A nanobody against an Alba-like protein from Arcella intermedia

The starting design was a 112-residue nanobody, modelled with its CDR2 lying along an exposed strand of the target, a DNA/RNA-binding protein Alba-like domain-containing protein from Arcella intermedia. All structures here were computed, and every effect reported rests on a computed assessment of the interface, not on a measurement.

Target sequence: MSLFFYVDLATRFLEKGEHTVTLSALGFAITTAVTIAEILKGQDVVKIERIKTSLTTATDQNTQKPKIDIILRKSDNFNTVIEKKKTLAAENKAIREALNAVREKVQERIGKKST

Starting nanobody: EVQLVESGGGLVQAGGSLRLSCVASGIDISRSILAWYRQPPGNERDWVATIGSGFAIYADSVKGRFTVSRDNAKNTLYLQMNSLEPEDTATYYCWDSKREIWGQGTLVTVSS

A model of the two together, with the target as the first chain:
């Protein structure tokens, strides 16, 4: 699954009022968790608050798998970064809505003339 | 037909534990991104946790207390809830990201 899905998910939930988000991963998925954490950190969306590691037992094979928990919190610049993203998204939405309104008015005029 | 059916909700005292199940039919959850959400009474639906292949993301409010897991052989998603608090009172829903479908929900009530 795309890493950017998880990046966007973590960002949206921090924005909606979560103070932290925890990434948990087992085995080969640990690479994915570290990559997501570093992408978010590089965007200045988060700081890595804590990394915890452990071994957990797989119930069906009685074998241990490595596990990572990465606790992410908002960066000092979180609000600035997110507000820039929101402003751009709002401008793009307003432009899209204005274009759609023009298209709908053109459709109505075409429909009336062809009636 | 694709369906998600939650179960395991009920009344529990604060500090208690409960395990929710979400049985999927018509999809193979082994390769799906699945999530748990909850809707407290009179409020909007809030995200709880998301699970992929060996990977999970948790909301701050539940970290360390809740664990999401899945049993691919039973095509079932689980939510283990420990150290329950009255604030955890909600209807809990499972969600499939690929098809964007919801279950019917299961009510969890945590009394003080």
């Amino acid at each position: 699954m795309s890493l950017f899905f998880y990046v966007d998910l973590a960002t949206r939930f921090l924005e909606k009022g979560e103070h932290t988000v925890t990434l948990s991963a087992l085995g080969f998925a640990i690479t994915t968790a570290v990559t997501i954490a570093e992408i978010l950190k590089g965007q200045d969306v988060v700081k890595i608050e804590r990394i915890k590691t452990s071994l957990t037992t797989a119930t069906d094979q009685n074998t241990q798998k490595p596990k990572i928990d990465i606790i992410l919190r908002k960066s000092d610049n979180f609000n600035t970064v997110i507000e820039k993203k929101k402003t751009l998204a709002a401008e793009n939405k307003a432009i899209r809505e204005a274009l759609n309104a023009v298209r709908e008015k053109v459709q109505e005029r075409i429909g009336k003339k062809s009636t | 037909e694709v369906q998600l059916v939650e179960s395991g909700g009920g009344l529990v005292q604060a500090g208690g534990s409960l395990r929710l199940s979400c049985v999927a039919s018509g999809i193979d959850i082994s390769r799906s991104i699945l999530a748990w959400y909850r809707q407290p009474p009179g409020n909007e639906r809030d995200w709880v946790a998301t699970i992929g292949s060996g990977f999970a993301i948790y909301a701050d409010s539940v970290k360390g207390r809740f664990t999401v897991s899945r049993d691919n052989a039973k095509n079932t998603l689980y939510l283990q809830m420990n150290s329950l608090e009255p604030e955890d009172t909600a209807t809990y829903y499972c969600w499939d990201s690929k098809r964007e479908i919801w279950g019917q929900g299961t009510l969890v009530t945590v009394s003080s």

Numbering runs sequentially along each chain, with no antibody scheme. The binder's Gly54, Ala56 and Tyr58 made backbone hydrogen bonds to the target's Leu26, Ser24 and Thr22, as in a β-sheet. Beside this pairing, binder residues Ile33, Trp47, Thr50, Phe55 and Ile57 covered a largely hydrophobic target surface that included the helical Phe5, Tyr6, Leu9 and Phe13. At one end, the framework's Asp60 and Lys63 hydrogen-bonded to the target's loop residue Thr20. This design was the first baseline, the best so far against which a mutation was judged.

1. The binder with A59M, in CDR2, was predicted to underperform the baseline. Ala59 had only grazed the target's Glu18 and Thr20, and with methionine the complex could not be modelled reliably. A longer hydrophobic side chain may be a poor neighbour for that polar loop.

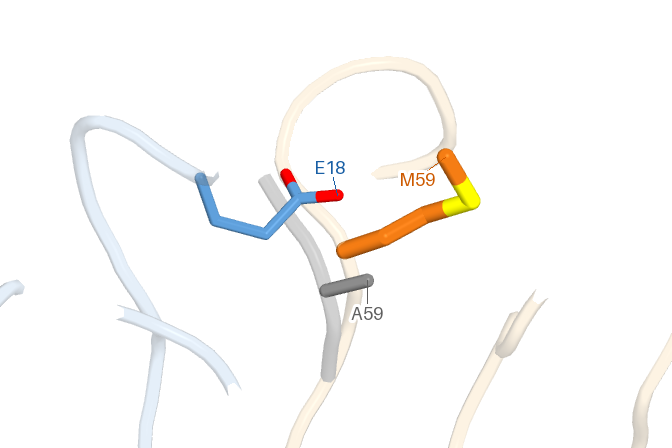
A59M near target Glu18, with the old side chain in gray, the new one in orange and target residues in blue. In every panel, a dashed line is a polar contact in that particular model; the text follows the consensus of the predictions, so the two can differ.

2. I33F, in CDR1, lowered the predicted affinity. Isoleucine had rested against the target's Met1, Phe5 and Tyr6, whereas phenylalanine gave no dependable binding mode. Aromatic neighbours might seem to invite another ring, but there was probably too little room.

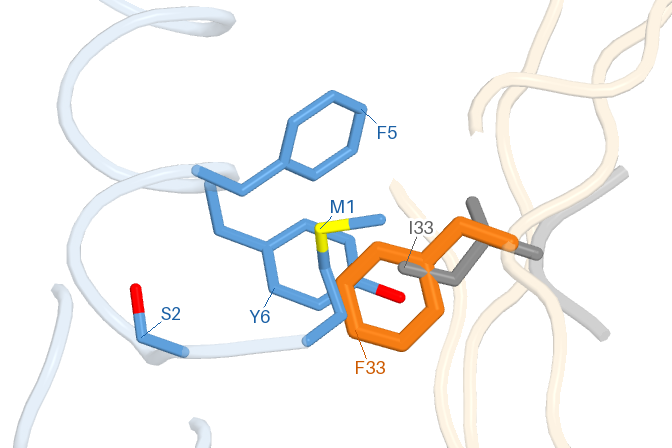
I33F beside target Met1, Ser2, Phe5 and Tyr6.

3. For the design with I33Y, T50A and G52A, predicted affinity was lower than the baseline's. The original residues had lain against the target's first helix, Thr50 at Leu9 and Gly52 just brushing Tyr6, but the new complex was too uncertain to interpret. A ring at 33 was again a suspect, though the three mutations could not be separated.

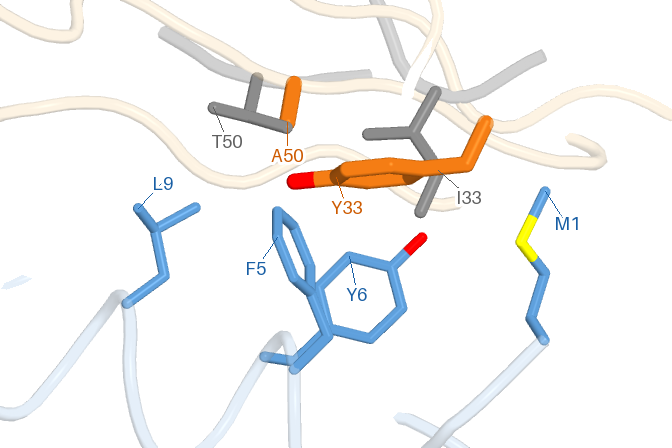
I33Y and T50A with target Met1, Phe5, Tyr6 and Leu9.

4. The binder with G52W, F55Y and A56V, all in CDR2, was predicted to fall short of the baseline. Phe55 had nestled among the target's Tyr6, Leu23, Ala25, Ala33 and Ile36, next to the backbone pairing of Ala56. No trustworthy placement emerged, perhaps because enlarging three nearby residues crowded the loop.

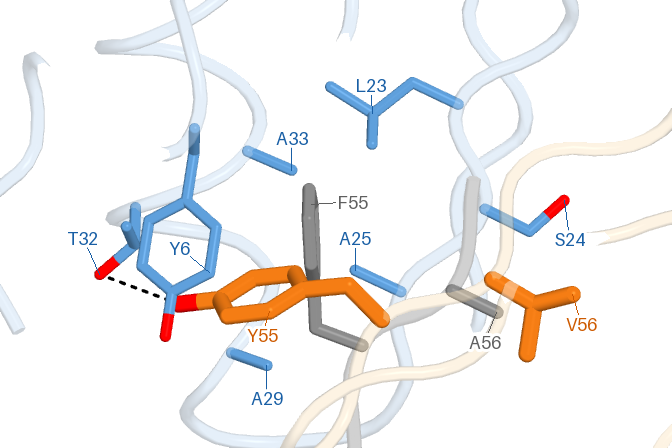
F55Y and A56V among target Tyr6, Leu23, Ser24, Ala25 and Thr32.

5. I33T raised the predicted affinity. Threonine gave up isoleucine's contact with the target's Met1, stayed against Phe5, and hydrogen-bonded to Tyr6 where isoleucine had simply leaned on it. It is β-branched like isoleucine but smaller and polar, which, taken with the aromatic designs, suggested that this site preferred a compact residue. I33T entered the baseline.

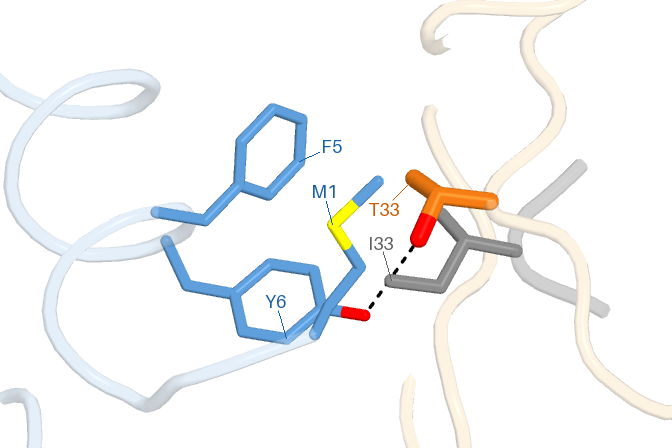
I33T next to target Met1, Phe5 and Tyr6.

6. With I57M, in CDR2, predicted affinity was higher than the baseline's. Isoleucine had touched the target's Tyr6 and Leu23, while methionine reached Leu9, Ala10 and Val21 as well as Leu23. Its longer, flexible chain apparently filled the hydrophobic groove between helix and strand more completely. I57M was carried forward.

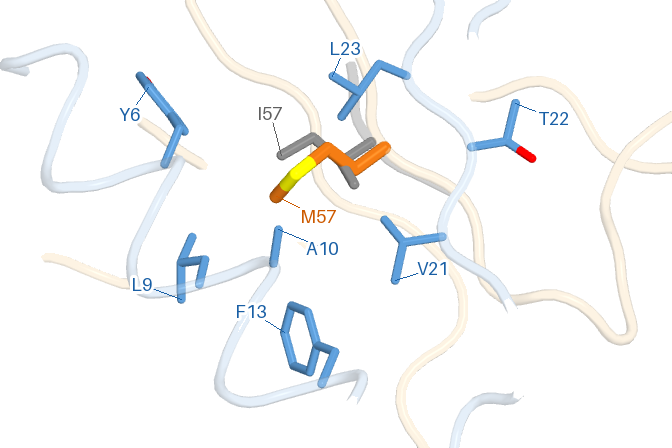
I57M with target Tyr6, Leu9, Ala10, Val21 and Leu23.

7. The binder with A59L was predicted to underperform the baseline by a wide margin. As with methionine, replacing the alanine near the target's Glu18 and Thr20 left no reliable complex. This strengthened the inference that hydrophobic bulk did not suit the position.

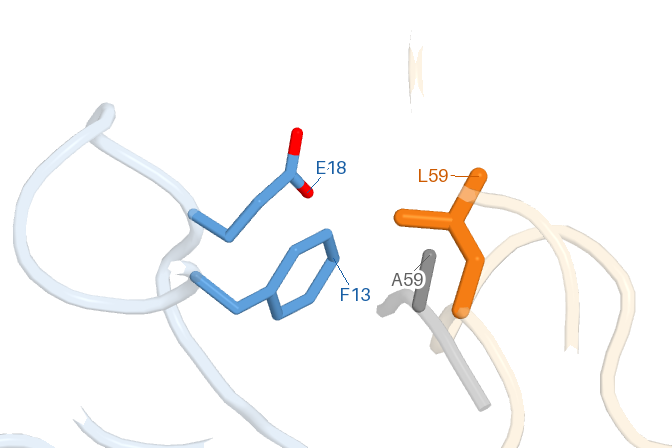
A59L near target Phe13 and Glu18.

8. Together, G52R, F55I and E100R greatly raised the predicted affinity. Where glycine had hardly met the target, Arg52 lay against its Phe5 and Tyr6 and made a backbone hydrogen bond to Tyr6. Ile55 kept phenylalanine's contacts with target Tyr6 and Thr32, gave up Ala25 and Ile36, and also made a backbone hydrogen bond to Tyr6. The binder's Thr50 gained target Phe5, while Thr33 lost its hydrogen bond. Position 100, in CDR3, had no persistent contact before or after. CDR2 seemed to fit the helix more closely, but no single mutation could be credited, and all three joined the baseline.

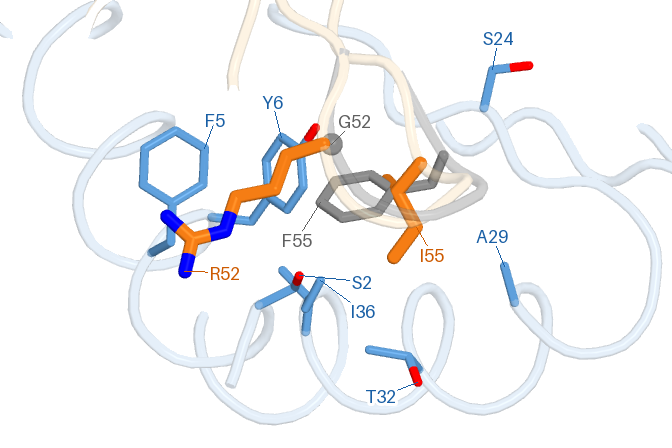
F55I and G52R with target Phe5, Tyr6, Thr32 and Ile36.

9. For A56W, predicted affinity was lower than the baseline's. Tryptophan preserved the backbone bond to the target's Ser24 and spread across Ser24, Ala25 and Leu26. The binder's Ile55 gained target Leu23, and Tyr58 lost Ser24. The added contact brought no benefit, and the contacts alone did not explain the decline.

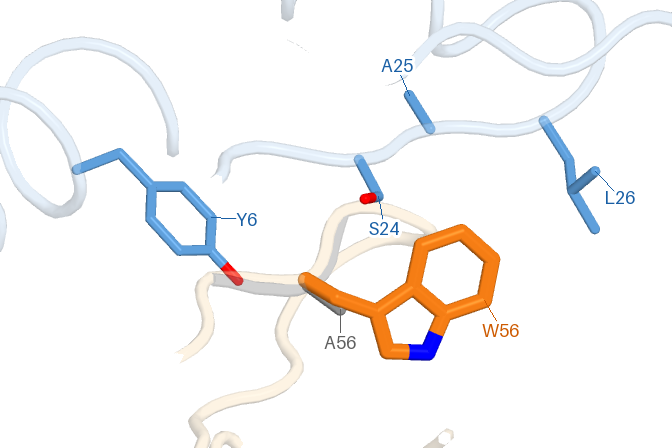
A56W alongside target Ser24, Ala25 and Leu26.

10. The binder with G54D was predicted to roughly match the baseline. Gly54 by now only skimmed the target, and aspartate restored the backbone bond to its Leu26, while the binder's Ile55 picked up target Ala29. The carboxylate itself found no partner, which may be why little changed. The baseline kept glycine.

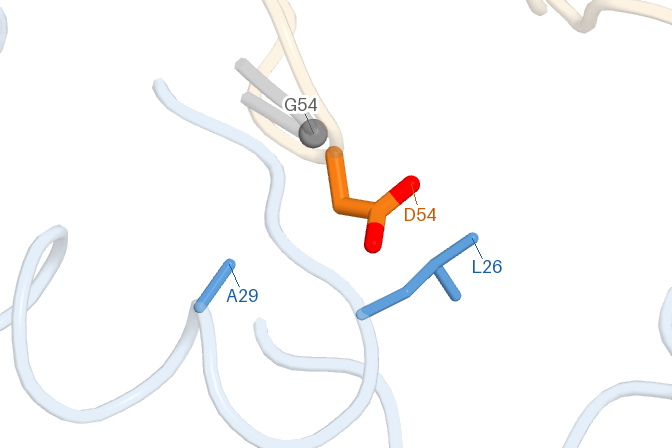
G54D near target Leu26 and Ala29.

11. A56S left the predicted affinity essentially unchanged and was not kept. Serine made the same backbone bond to the target's Ser24 as alanine, consistent with a position that worked through its main chain. The binder's Tyr58 lost its contact with Ser24 here too, so that loss was unlikely to explain the tryptophan result.

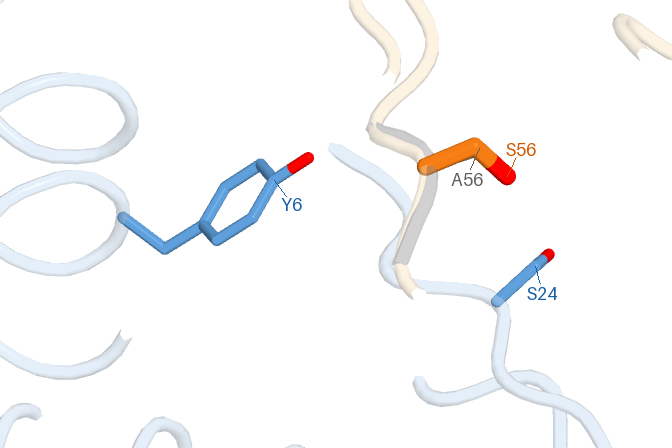
A56S with target Tyr6 and Ser24.

12. With T50S, in CDR2, predicted affinity was lower than the baseline's. Threonine had sat against the target's Phe5 and Leu9, but serine scarcely reached Leu9, and the backbone bond from the binder's Ile55 to target Tyr6 disappeared. The missing methyl group had probably filled a small hydrophobic space and helped seat the loop.

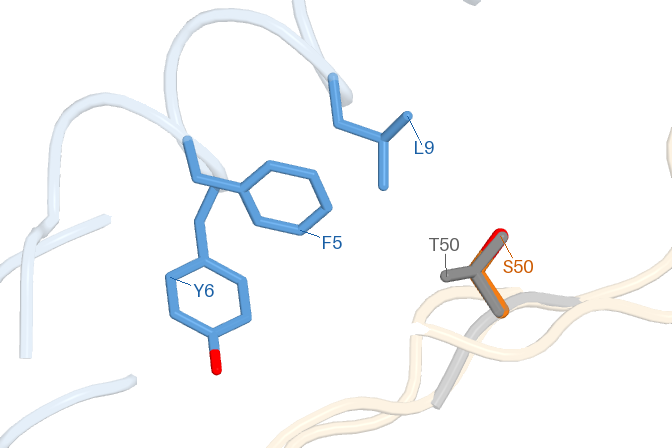
T50S facing target Phe5, Tyr6 and Leu9.

13. The binder with R31K, R52A and A56M was predicted to bind less well than the baseline. Position 31, in CDR1, made no lasting contact either way. Ala52 kept its interactions with the target's Tyr6, but both it and Thr50 lost Phe5. Met56 retained the backbone bond and added contact at target Ser24, and Ile55 gained target Ala29 and Ala33. Uncovering Phe5 was a plausible cost, although bulk at 56 may also have contributed.

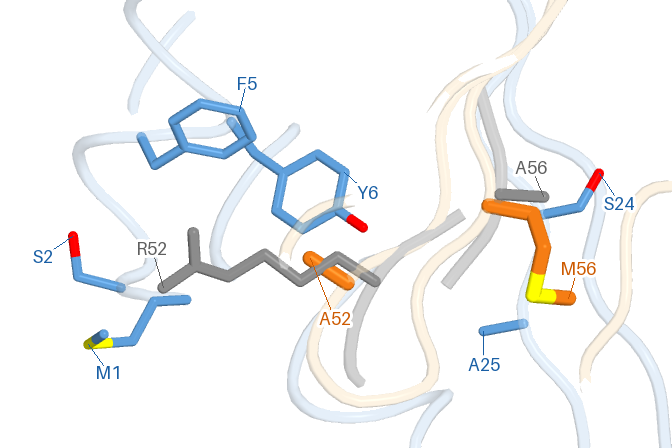
A56M and R52A with target Phe5, Tyr6, Ser24 and Ala25.

14. The combination of T50M, G54N and A59H sharply lowered the predicted affinity. Met50 still met the target's Phe5 and Leu9, Asn54 made a backbone bond to Leu26, His59 touched and hydrogen-bonded to Glu18, and Met57 gained Phe13. Against this, the binder lost the backbone bonds from Ile55 to target Tyr6 and from Asp60 to target Glu18, along with Tyr58's contact with Ser24. Larger residues at 50 or 59 may have shifted the binder, though neither was isolated here.

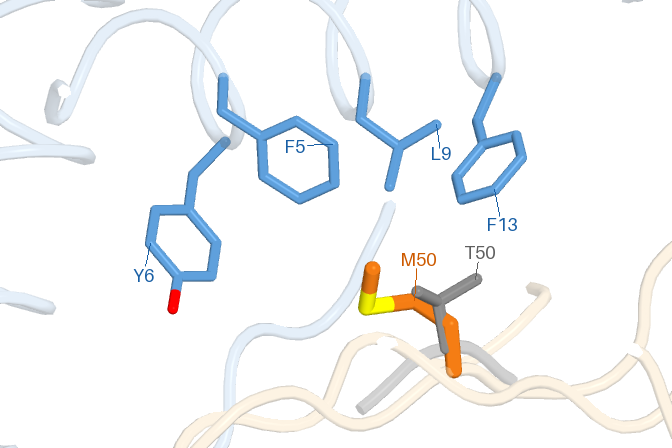
T50M facing target Phe5, Tyr6, Leu9 and Phe13.

15. For I51Y, R52H and G54N, predicted affinity was similar to the baseline's. Position 51 remained only marginally in touch with the target's Tyr6. His52 reproduced arginine's interactions with target Phe5 and Tyr6 and added Ser2, while Asn54 met target Phe28 and Ile55 gained target Ala33. Covering the two aromatic residues may therefore have mattered more than arginine's charge. None of these mutations was kept.

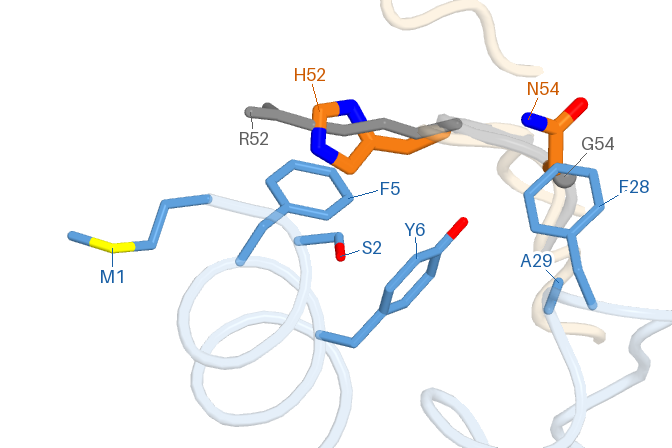
R52H and G54N with target Ser2, Phe5, Tyr6 and Phe28.

16. The binder with I55Y was predicted to fall far below the baseline. Tyrosine kept isoleucine's interactions with the target's Tyr6 and Thr32, added contacts with Ala25 and Ala29, and hydrogen-bonded to Thr32. Nothing in those contacts accounted for the drop, although fitting a rigid ring and its hydroxyl into a mostly hydrophobic pocket may have been costly.

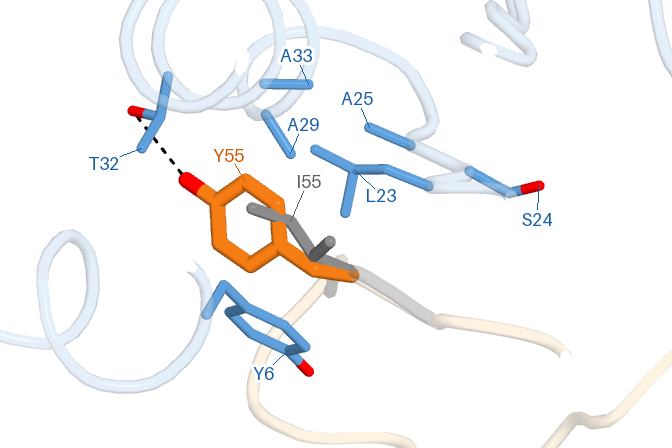
I55Y among target Tyr6, Ala25, Ala29 and Thr32.

The best design overall was design 8, carrying I33T, G52R, F55I, I57M and E100R. It was predicted to bind far better than the start, and its interface was modelled with confidence.

Final nanobody: EVQLVESGGGLVQAGGSLRLSCVASGIDISRSTLAWYRQPPGNERDWVATIRSGIAMYADSVKGRFTVSRDNAKNTLYLQMNSLEPEDTATYYCWDSKRRIWGQGTLVTVSS

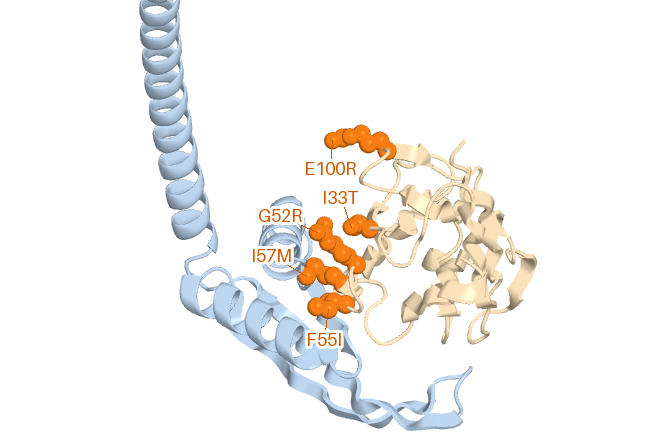
The whole final complex, with the target in pale blue, the binder in pale orange and the side chains that differ from the start as orange spheres.

For this target, the predictions favored a CDR2 that paired with the exposed strand, through the backbones of binder positions 56 and 58, while covering the neighbouring helix. Against the target's Phe5, Tyr6 and Leu9, they favored compact threonines at 33 and 50 and a side chain at 52 able to reach Phe5, such as arginine or possibly histidine. Methionine suited the hydrophobic groove at 57, and isoleucine did much better than tyrosine at 55. The binder's Trp47, against target Phe13 and Val21, and its Asp60 and Lys63, bonded to target Thr20, persisted but were never varied. Position 54 tolerated aspartate, while 56 and 59 were best left small.

The predictions disfavored aromatic rings at 33, serine at 50, tyrosine at 55, tryptophan at 56 and hydrophobic bulk at 59. Several designs gained contacts yet lost predicted affinity, so a close fit around the target's Phe5 and Tyr6 appeared to be a better guide than contact added elsewhere.